The target is a 4-phosphopantetheinyl transferase family protein from Pedobacter.

Target sequence: MLGNDIVDLDKANTESDWKRKGYLDKLFSSQEQQEILNSSNPERMVWLFWSIKEAAYKIVNRETQERFYSPRKFNVTSIGNNGIVTFEGKTFYTKSEIKDNLIHTIAAAKAESLNHIQTSFLTNTSDYLSHFNSKSEHYTLEKDANGIPNLVDKINGESHFASISHHGRYLAVVYGVSL

Starting minibinder: SIKKLIKKLKGDIDSEKLRKAIYQLIYGDEEEVEKALKIVEKTFSKKRQKELIKMLLDFMEENKNKKGDDSVDPIDFKYFTRYIGPILGIDILQ

Predicted complex (target, then binder):
């Protein structure tokens, strides 16, 4: 089980007013808000914490086949390359890539799985699925009836977990063929 | 505005409890949305509930990324579509 979330920081900074009254309360616990506001770059921390919660949400969404609204129930306890987030007694493991213009966070249900997750970055266009599939020698990226992606081996038909995230200029596909 | 949208539904919508509930469907946290849904379910038929959700979607699309009291952040839109759409059996991401 895996998930991801990508944030275009330039787009996020122009389209969002995270300082709006009630915004941080809607998304973050009091402790998470304290960590955000006490950081050297609170705006980047907002999007980092949000990306961790969203990456883990995608695992839960796949497991349950349910869409839900519970951002404060995802408790971020560690960030960076050895990130940890909990939801309803379950633990998820994250790795975040932080650059000047983007944040990309991957999540897995098992810590050892993080090292086996592969990432493909694409241009965020409406034909990204066709573009990925035209360039993939061994795999077909498909979505099920609920919009949940899978990577299918062209030769043996085996299905592997995949996750897709896009924001602004960026699109990322993550997958684990050995998970 | 949200006040204008509420008036289109019914004259008895002037209830402060109902007005606050409709506001919280967009801007509320998880607990506020849950309470608001119960009020909406008690107040409107299922047909009227679907009409309300469609009107709120139109409102949010028209006010996305605007400044002011009625502005809708992309986060507000994402969580509304994630929570409300599936409950009413409408695929609003399509």

All structures and outcomes here come from computer predictions, and none has been measured in the lab.

The first step, Y27N+Y79M, is predicted to bind more weakly than the starting design. Binder Y79 hydrogen-bonds to target E54 and rests against target Y69 and P71, whereas methionine, with no hydroxyl or ring, keeps only Y69. A backbone hydrogen bond to target K26 merely passes from binder I26 to N27, so position 79 may be the costlier change.

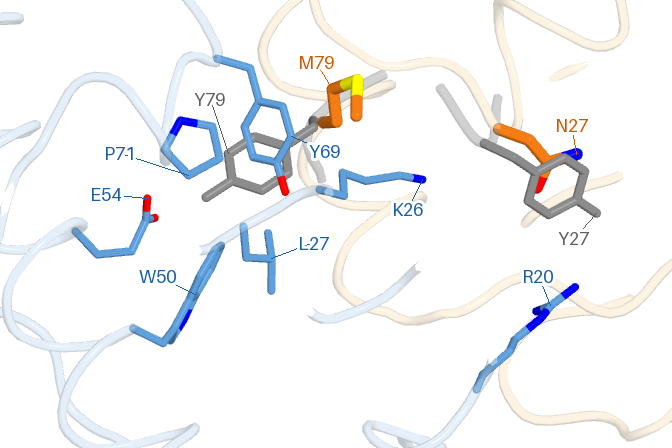
Y27N+Y79M near target K26, E54, Y69 and P71, with old side chains in gray, new ones in orange and target residues in blue. Only one of the repeated predictions is pictured each time, with dashes for its possible hydrogen bonds; the text counts only contacts that most of the models share.

With Y27E+E30L, predicted binding is much weaker. Binder Y27 only grazes the target, but E30 hydrogen-bonds to target S70 and forms a salt bridge with target K73. A leucine side chain can do neither, which is a possible cause, though the variant cannot be placed reliably enough to check.

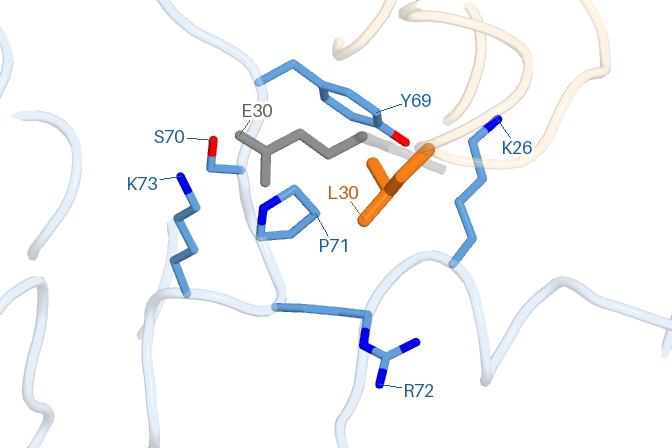
E30L beside target Y69, S70 and K73.

G28A+R82A is expected to bind more weakly. Binder R82 pairs with target E54 and lies against Y57, R67 and F68, while the short alanine hardly reaches R67. In the binder's loop, position 28 also loses its backbone hydrogen bond to target Y69. New contacts from binder Y27 and K67 apparently fail to compensate.

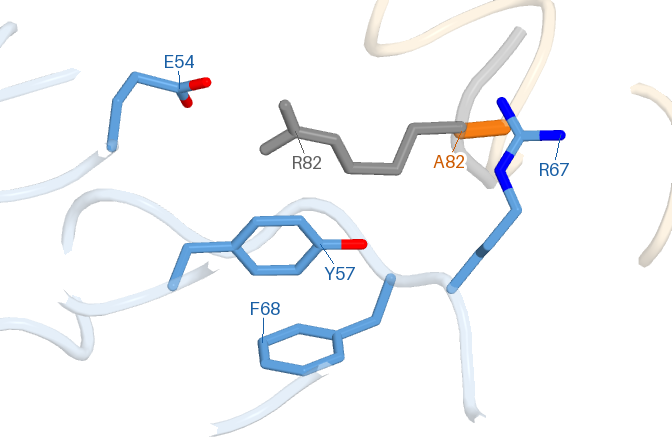
R82A among target E54, Y57, R67 and F68.

E30A+E31R weakens predicted binding. Alanine gives up the hold that binder E30 had on target Y69, S70 and K73, and position 31 makes no lasting contact before or after. Trading negative charge for positive near target R72 and K73 may add to the cost.

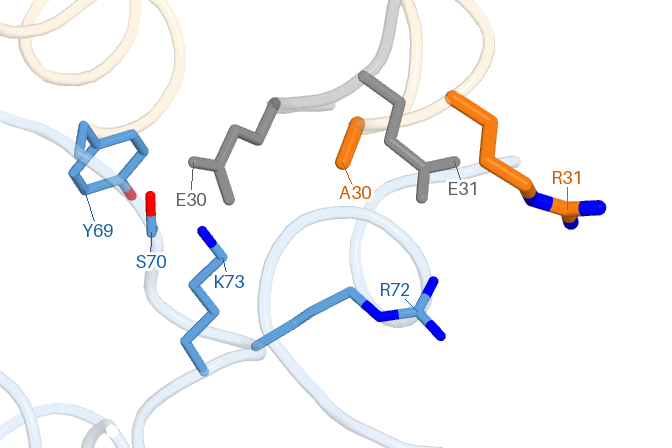
E30A+E31R with target S70, R72 and K73.

Next comes I26V+I75F, which is predicted to bind far more weakly and yields no trustworthy complex. Binder I26 engages target K26 through its backbone, which valine could also do. Binder I75, however, nestles among target Y23, L27, W47 and W50, where a rigid phenyl ring may fit poorly.

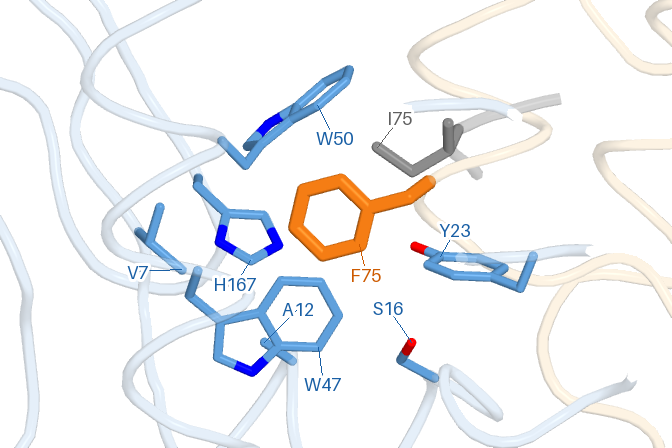
I75F near target Y23, W47 and W50.

I75T+R82I is predicted to bind more tightly and replaces the start as the working design. Both sites lie on the binder's fifth helix. T75 keeps target L27 and W50 and exchanges Y23 and W47 for Y69. I82 gives up the salt bridge to target E54 but lies against F68 and Y69, aromatic residues that plausibly suit a hydrophobic neighbour. Elsewhere, binder Y27 settles against target R20, and binder K67 hydrogen-bonds to the backbone of target N13 and S16. Neither substitution can be credited alone.

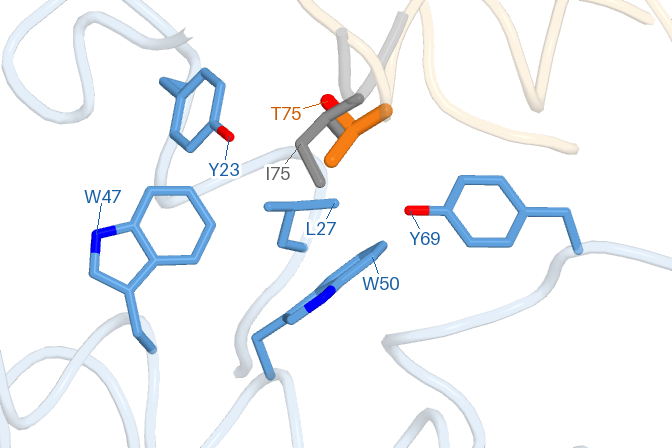
I75T among target L27, W50 and Y69.

Adding D73Y+K78M makes modelled binding much weaker and leaves the binder's placement uncertain. In the working design, D73 hydrogen-bonds to target S16 and Y23, and K78 forms a salt bridge with target E54. Tyrosine is probably too bulky to stand in for aspartate, and methionine has no charge to offer.

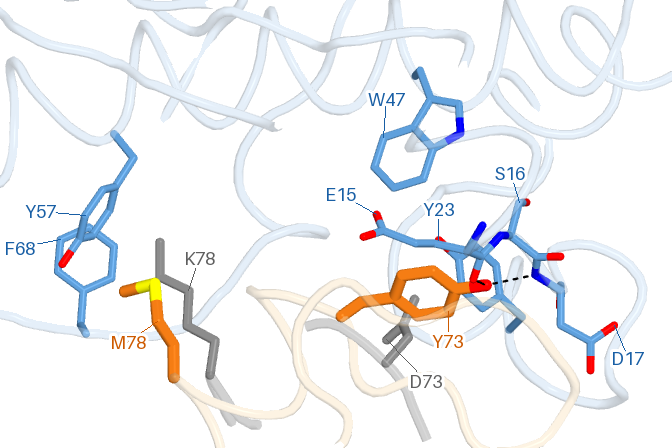
D73Y+K78M near target S16, Y23, Y57 and F68.

Y27L+P74L is computed to bind more weakly. Binder L27 only brushes target R20, which the tyrosine leaned on. At binder position 74, leucine leaves target E15 for W47, W50 and H167. These new contacts may not make up for losing the ring at 27 or proline's rigidity at the start of the helix.

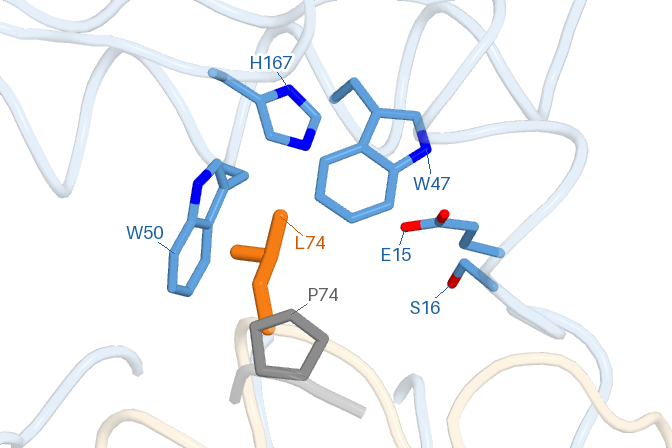
P74L with target E15, W47, W50 and H167.

For D69L+Y83W, the prediction is much weaker binding, with no dependable structure. Binder D69 and Y83 hydrogen-bond to the target backbone at K21 and Y69, respectively. Leucine has no polar side chain and tryptophan holds its donor in a different place, so either interaction could be lost.

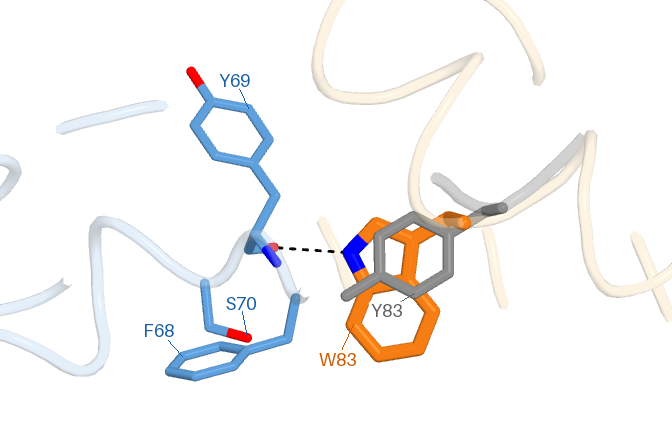
Y83W beside target F68, Y69 and S70.

D76E+Y83I is predicted to bind far more weakly. Binder D76 forms salt bridges with target R20 and K26, and glutamate keeps the charge but may carry it too far out. Isoleucine removes the hydroxyl that binder Y83 offers to the backbone of target Y69. The modelled complex is too uncertain to confirm either explanation.

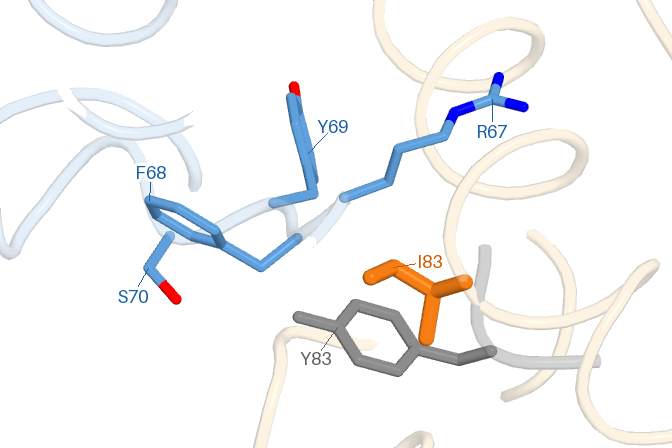
Y83I beside target R67, F68 and Y69.

Y79L+T81S tightens predicted binding and is carried forward. Binder L79 retains target Y69 while letting go of K26 and P71, and the tyrosine it replaces had already lost its hydrogen bond to target E54. Binder S81 skims target R67, where threonine had no stable contact, and binder I82 now rests on R67 too. These modest changes do not clearly explain the gain.

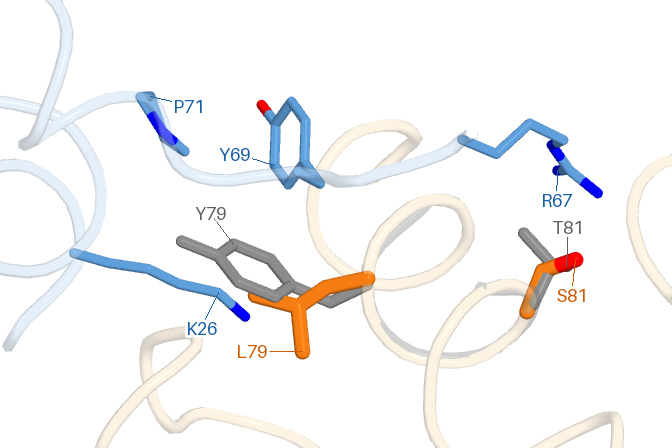
Y79L+T81S with target K26, R67, Y69 and P71.

L9I+T75R is expected to bind more tightly, and it becomes the working design. Binder R75 keeps threonine's contacts with target L27, W50 and Y69, adds W47, and hydrogen-bonds to S16 and Y23. Arginine seems suited to this site, laying its long stem along the aromatic rings while its tip finds polar partners. Binder position 9 stays off the interface, so R75 is the likelier contributor, although it is not tested alone.

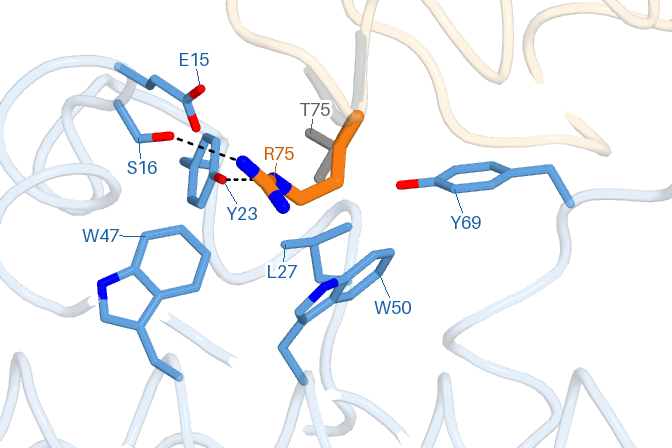
T75R among target S16, Y23, W47 and W50.

D29Y+S71R sharply weakens computed binding, and no convincing arrangement emerges. Tyrosine cannot reproduce the salt bridge between binder D29 and target R72. Binder S71 hydrogen-bonds through its backbone to target R20, so arginine there might bring like charges together.

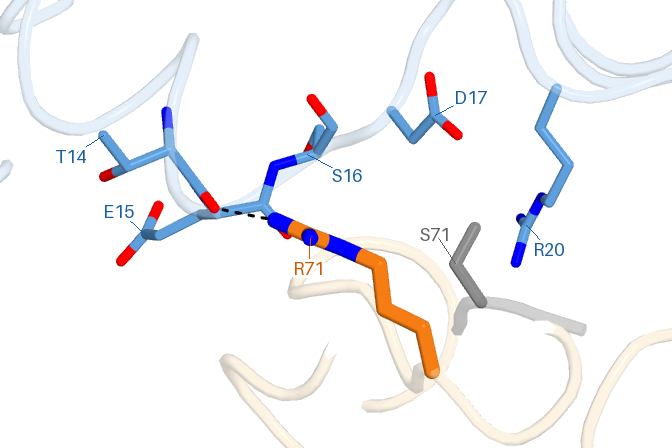
S71R near target E15, D17 and R20.

With P74L+I82Q, the design is predicted to bind much more weakly, and it shifts on the target. Binder L74 keeps target E15 and reaches W47 and H167, but Q82 trades isoleucine's packing against target R67 and F68 for a backbone hydrogen bond to R67. Binder E30 gains contacts, while G28 and K67 lose their hydrogen bonds. The local gains may come at the expense of the overall fit.

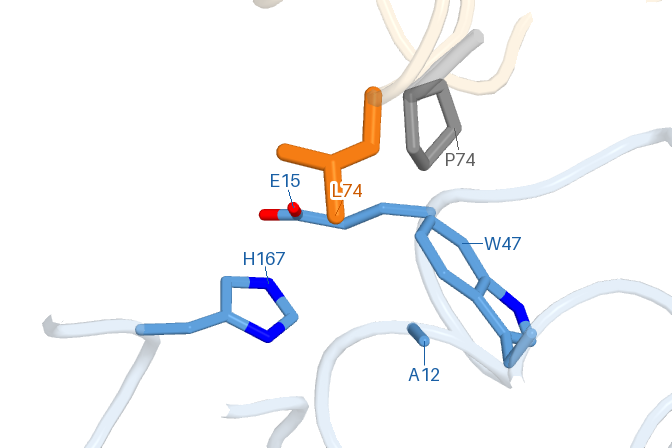
P74L near target E15, W47 and H167, with the old binder laid onto the new pose.

K67Q+D76A is modelled as binding far more weakly, without a reliable placement. Alanine cannot make the salt bridges from binder D76 to target R20 and K26. Glutamine, shorter than lysine and neutral, may also miss the backbone of target N13 and S16 that binder K67 reaches.

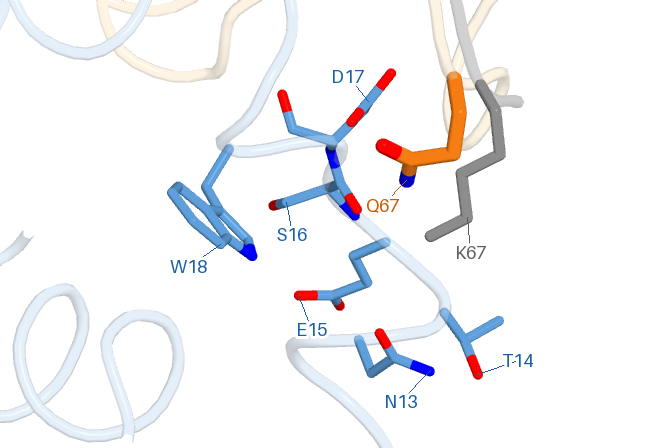
K67Q near target N13, S16 and D17, with the variant laid onto the earlier design's pose.

Predicted binding falls steeply with N65K+L93E. Binder N65 only lightly touches target T14 and E15, as binder L93 does target R67. The new charges look complementary to those neighbours, yet the variant finds no credible position. The contacts leave this result unexplained.

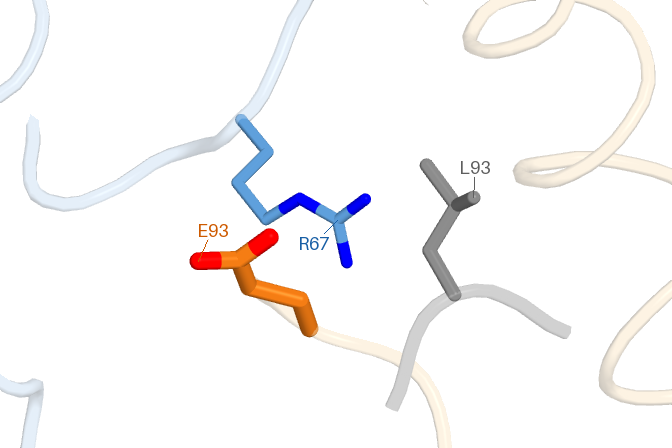
L93E beside target R67, with the variant laid onto the earlier design's pose.

K67S+R75F is predicted to bind much more weakly. Binder F75 still sits among target L27, W47, W50 and Y69, but it cannot hydrogen-bond to S16 or Y23. Binder S67 stays against target D17 and loses lysine's bonds to the backbone of N13 and S16. Binder I82 and Y83 shed some packing as well. Hydrophobic contact alone appears unable to replace the polar network around target S16.

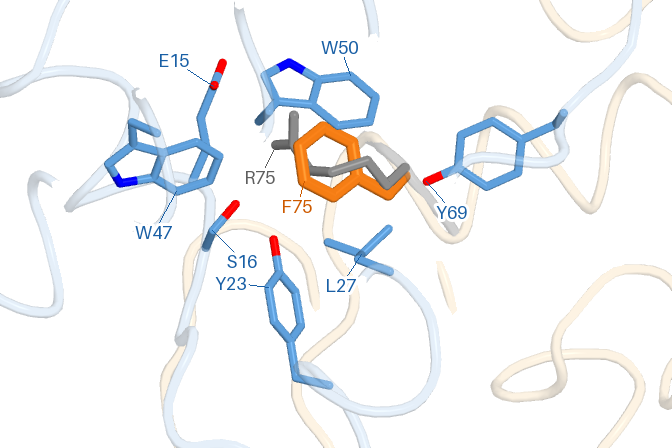
R75F among target S16, Y23, W47 and W50.

The best design overall is the one reached with L9I+T75R. Relative to the start it carries L9I+I75R+Y79L+T81S+R82I, and it is predicted to bind far more tightly.

Final sequence: SIKKLIKKIKGDIDSEKLRKAIYQLIYGDEEEVEKALKIVEKTFSKKRQKELIKMLLDFMEENKNKKGDDSVDPRDFKLFSIYIGPILGIDILQ

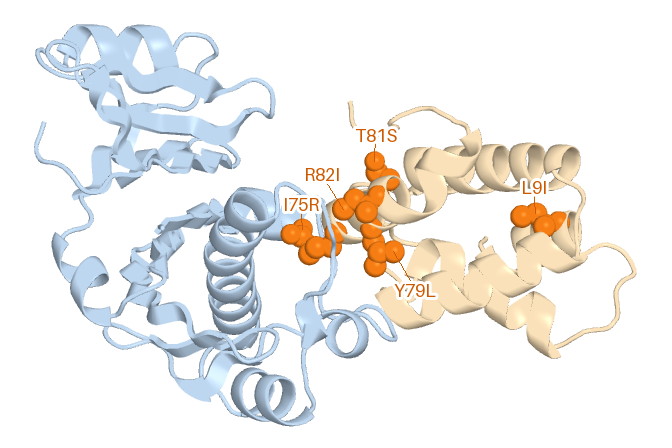
The whole final complex, with the target in pale blue, the binder in pale orange and side chains that differ from the start as orange spheres.

The predictions favor an interface built on the binder's fifth helix and the loop before it, though paired substitutions make each single-site preference an inference. Position 75 does best with arginine, which both packs against target W47 and W50 and hydrogen-bonds to S16 and Y23. Leucine at 79 and isoleucine at 82 suit the target surface from R67 to Y69, with proline retained at 74 and tyrosine at 83.

Around this core, the favored binder matches the target's charges: D76 with target R20 and K26, K78 with target E54, D29 with target R72, and D91 with target R67. It also keeps hydrogen bonds from K67 and D73 to the region around target S16 and from E30 to target S70, along with the Y27 ring against target R20.

The changes to avoid, by these predictions, are phenylalanine at 75, leucine at 74, alanine or glutamine at 82, and replacement of the polar anchors at 30, 67, 73 and 76. Even the charge-preserving D76E belongs to a pair predicted to bind far more weakly.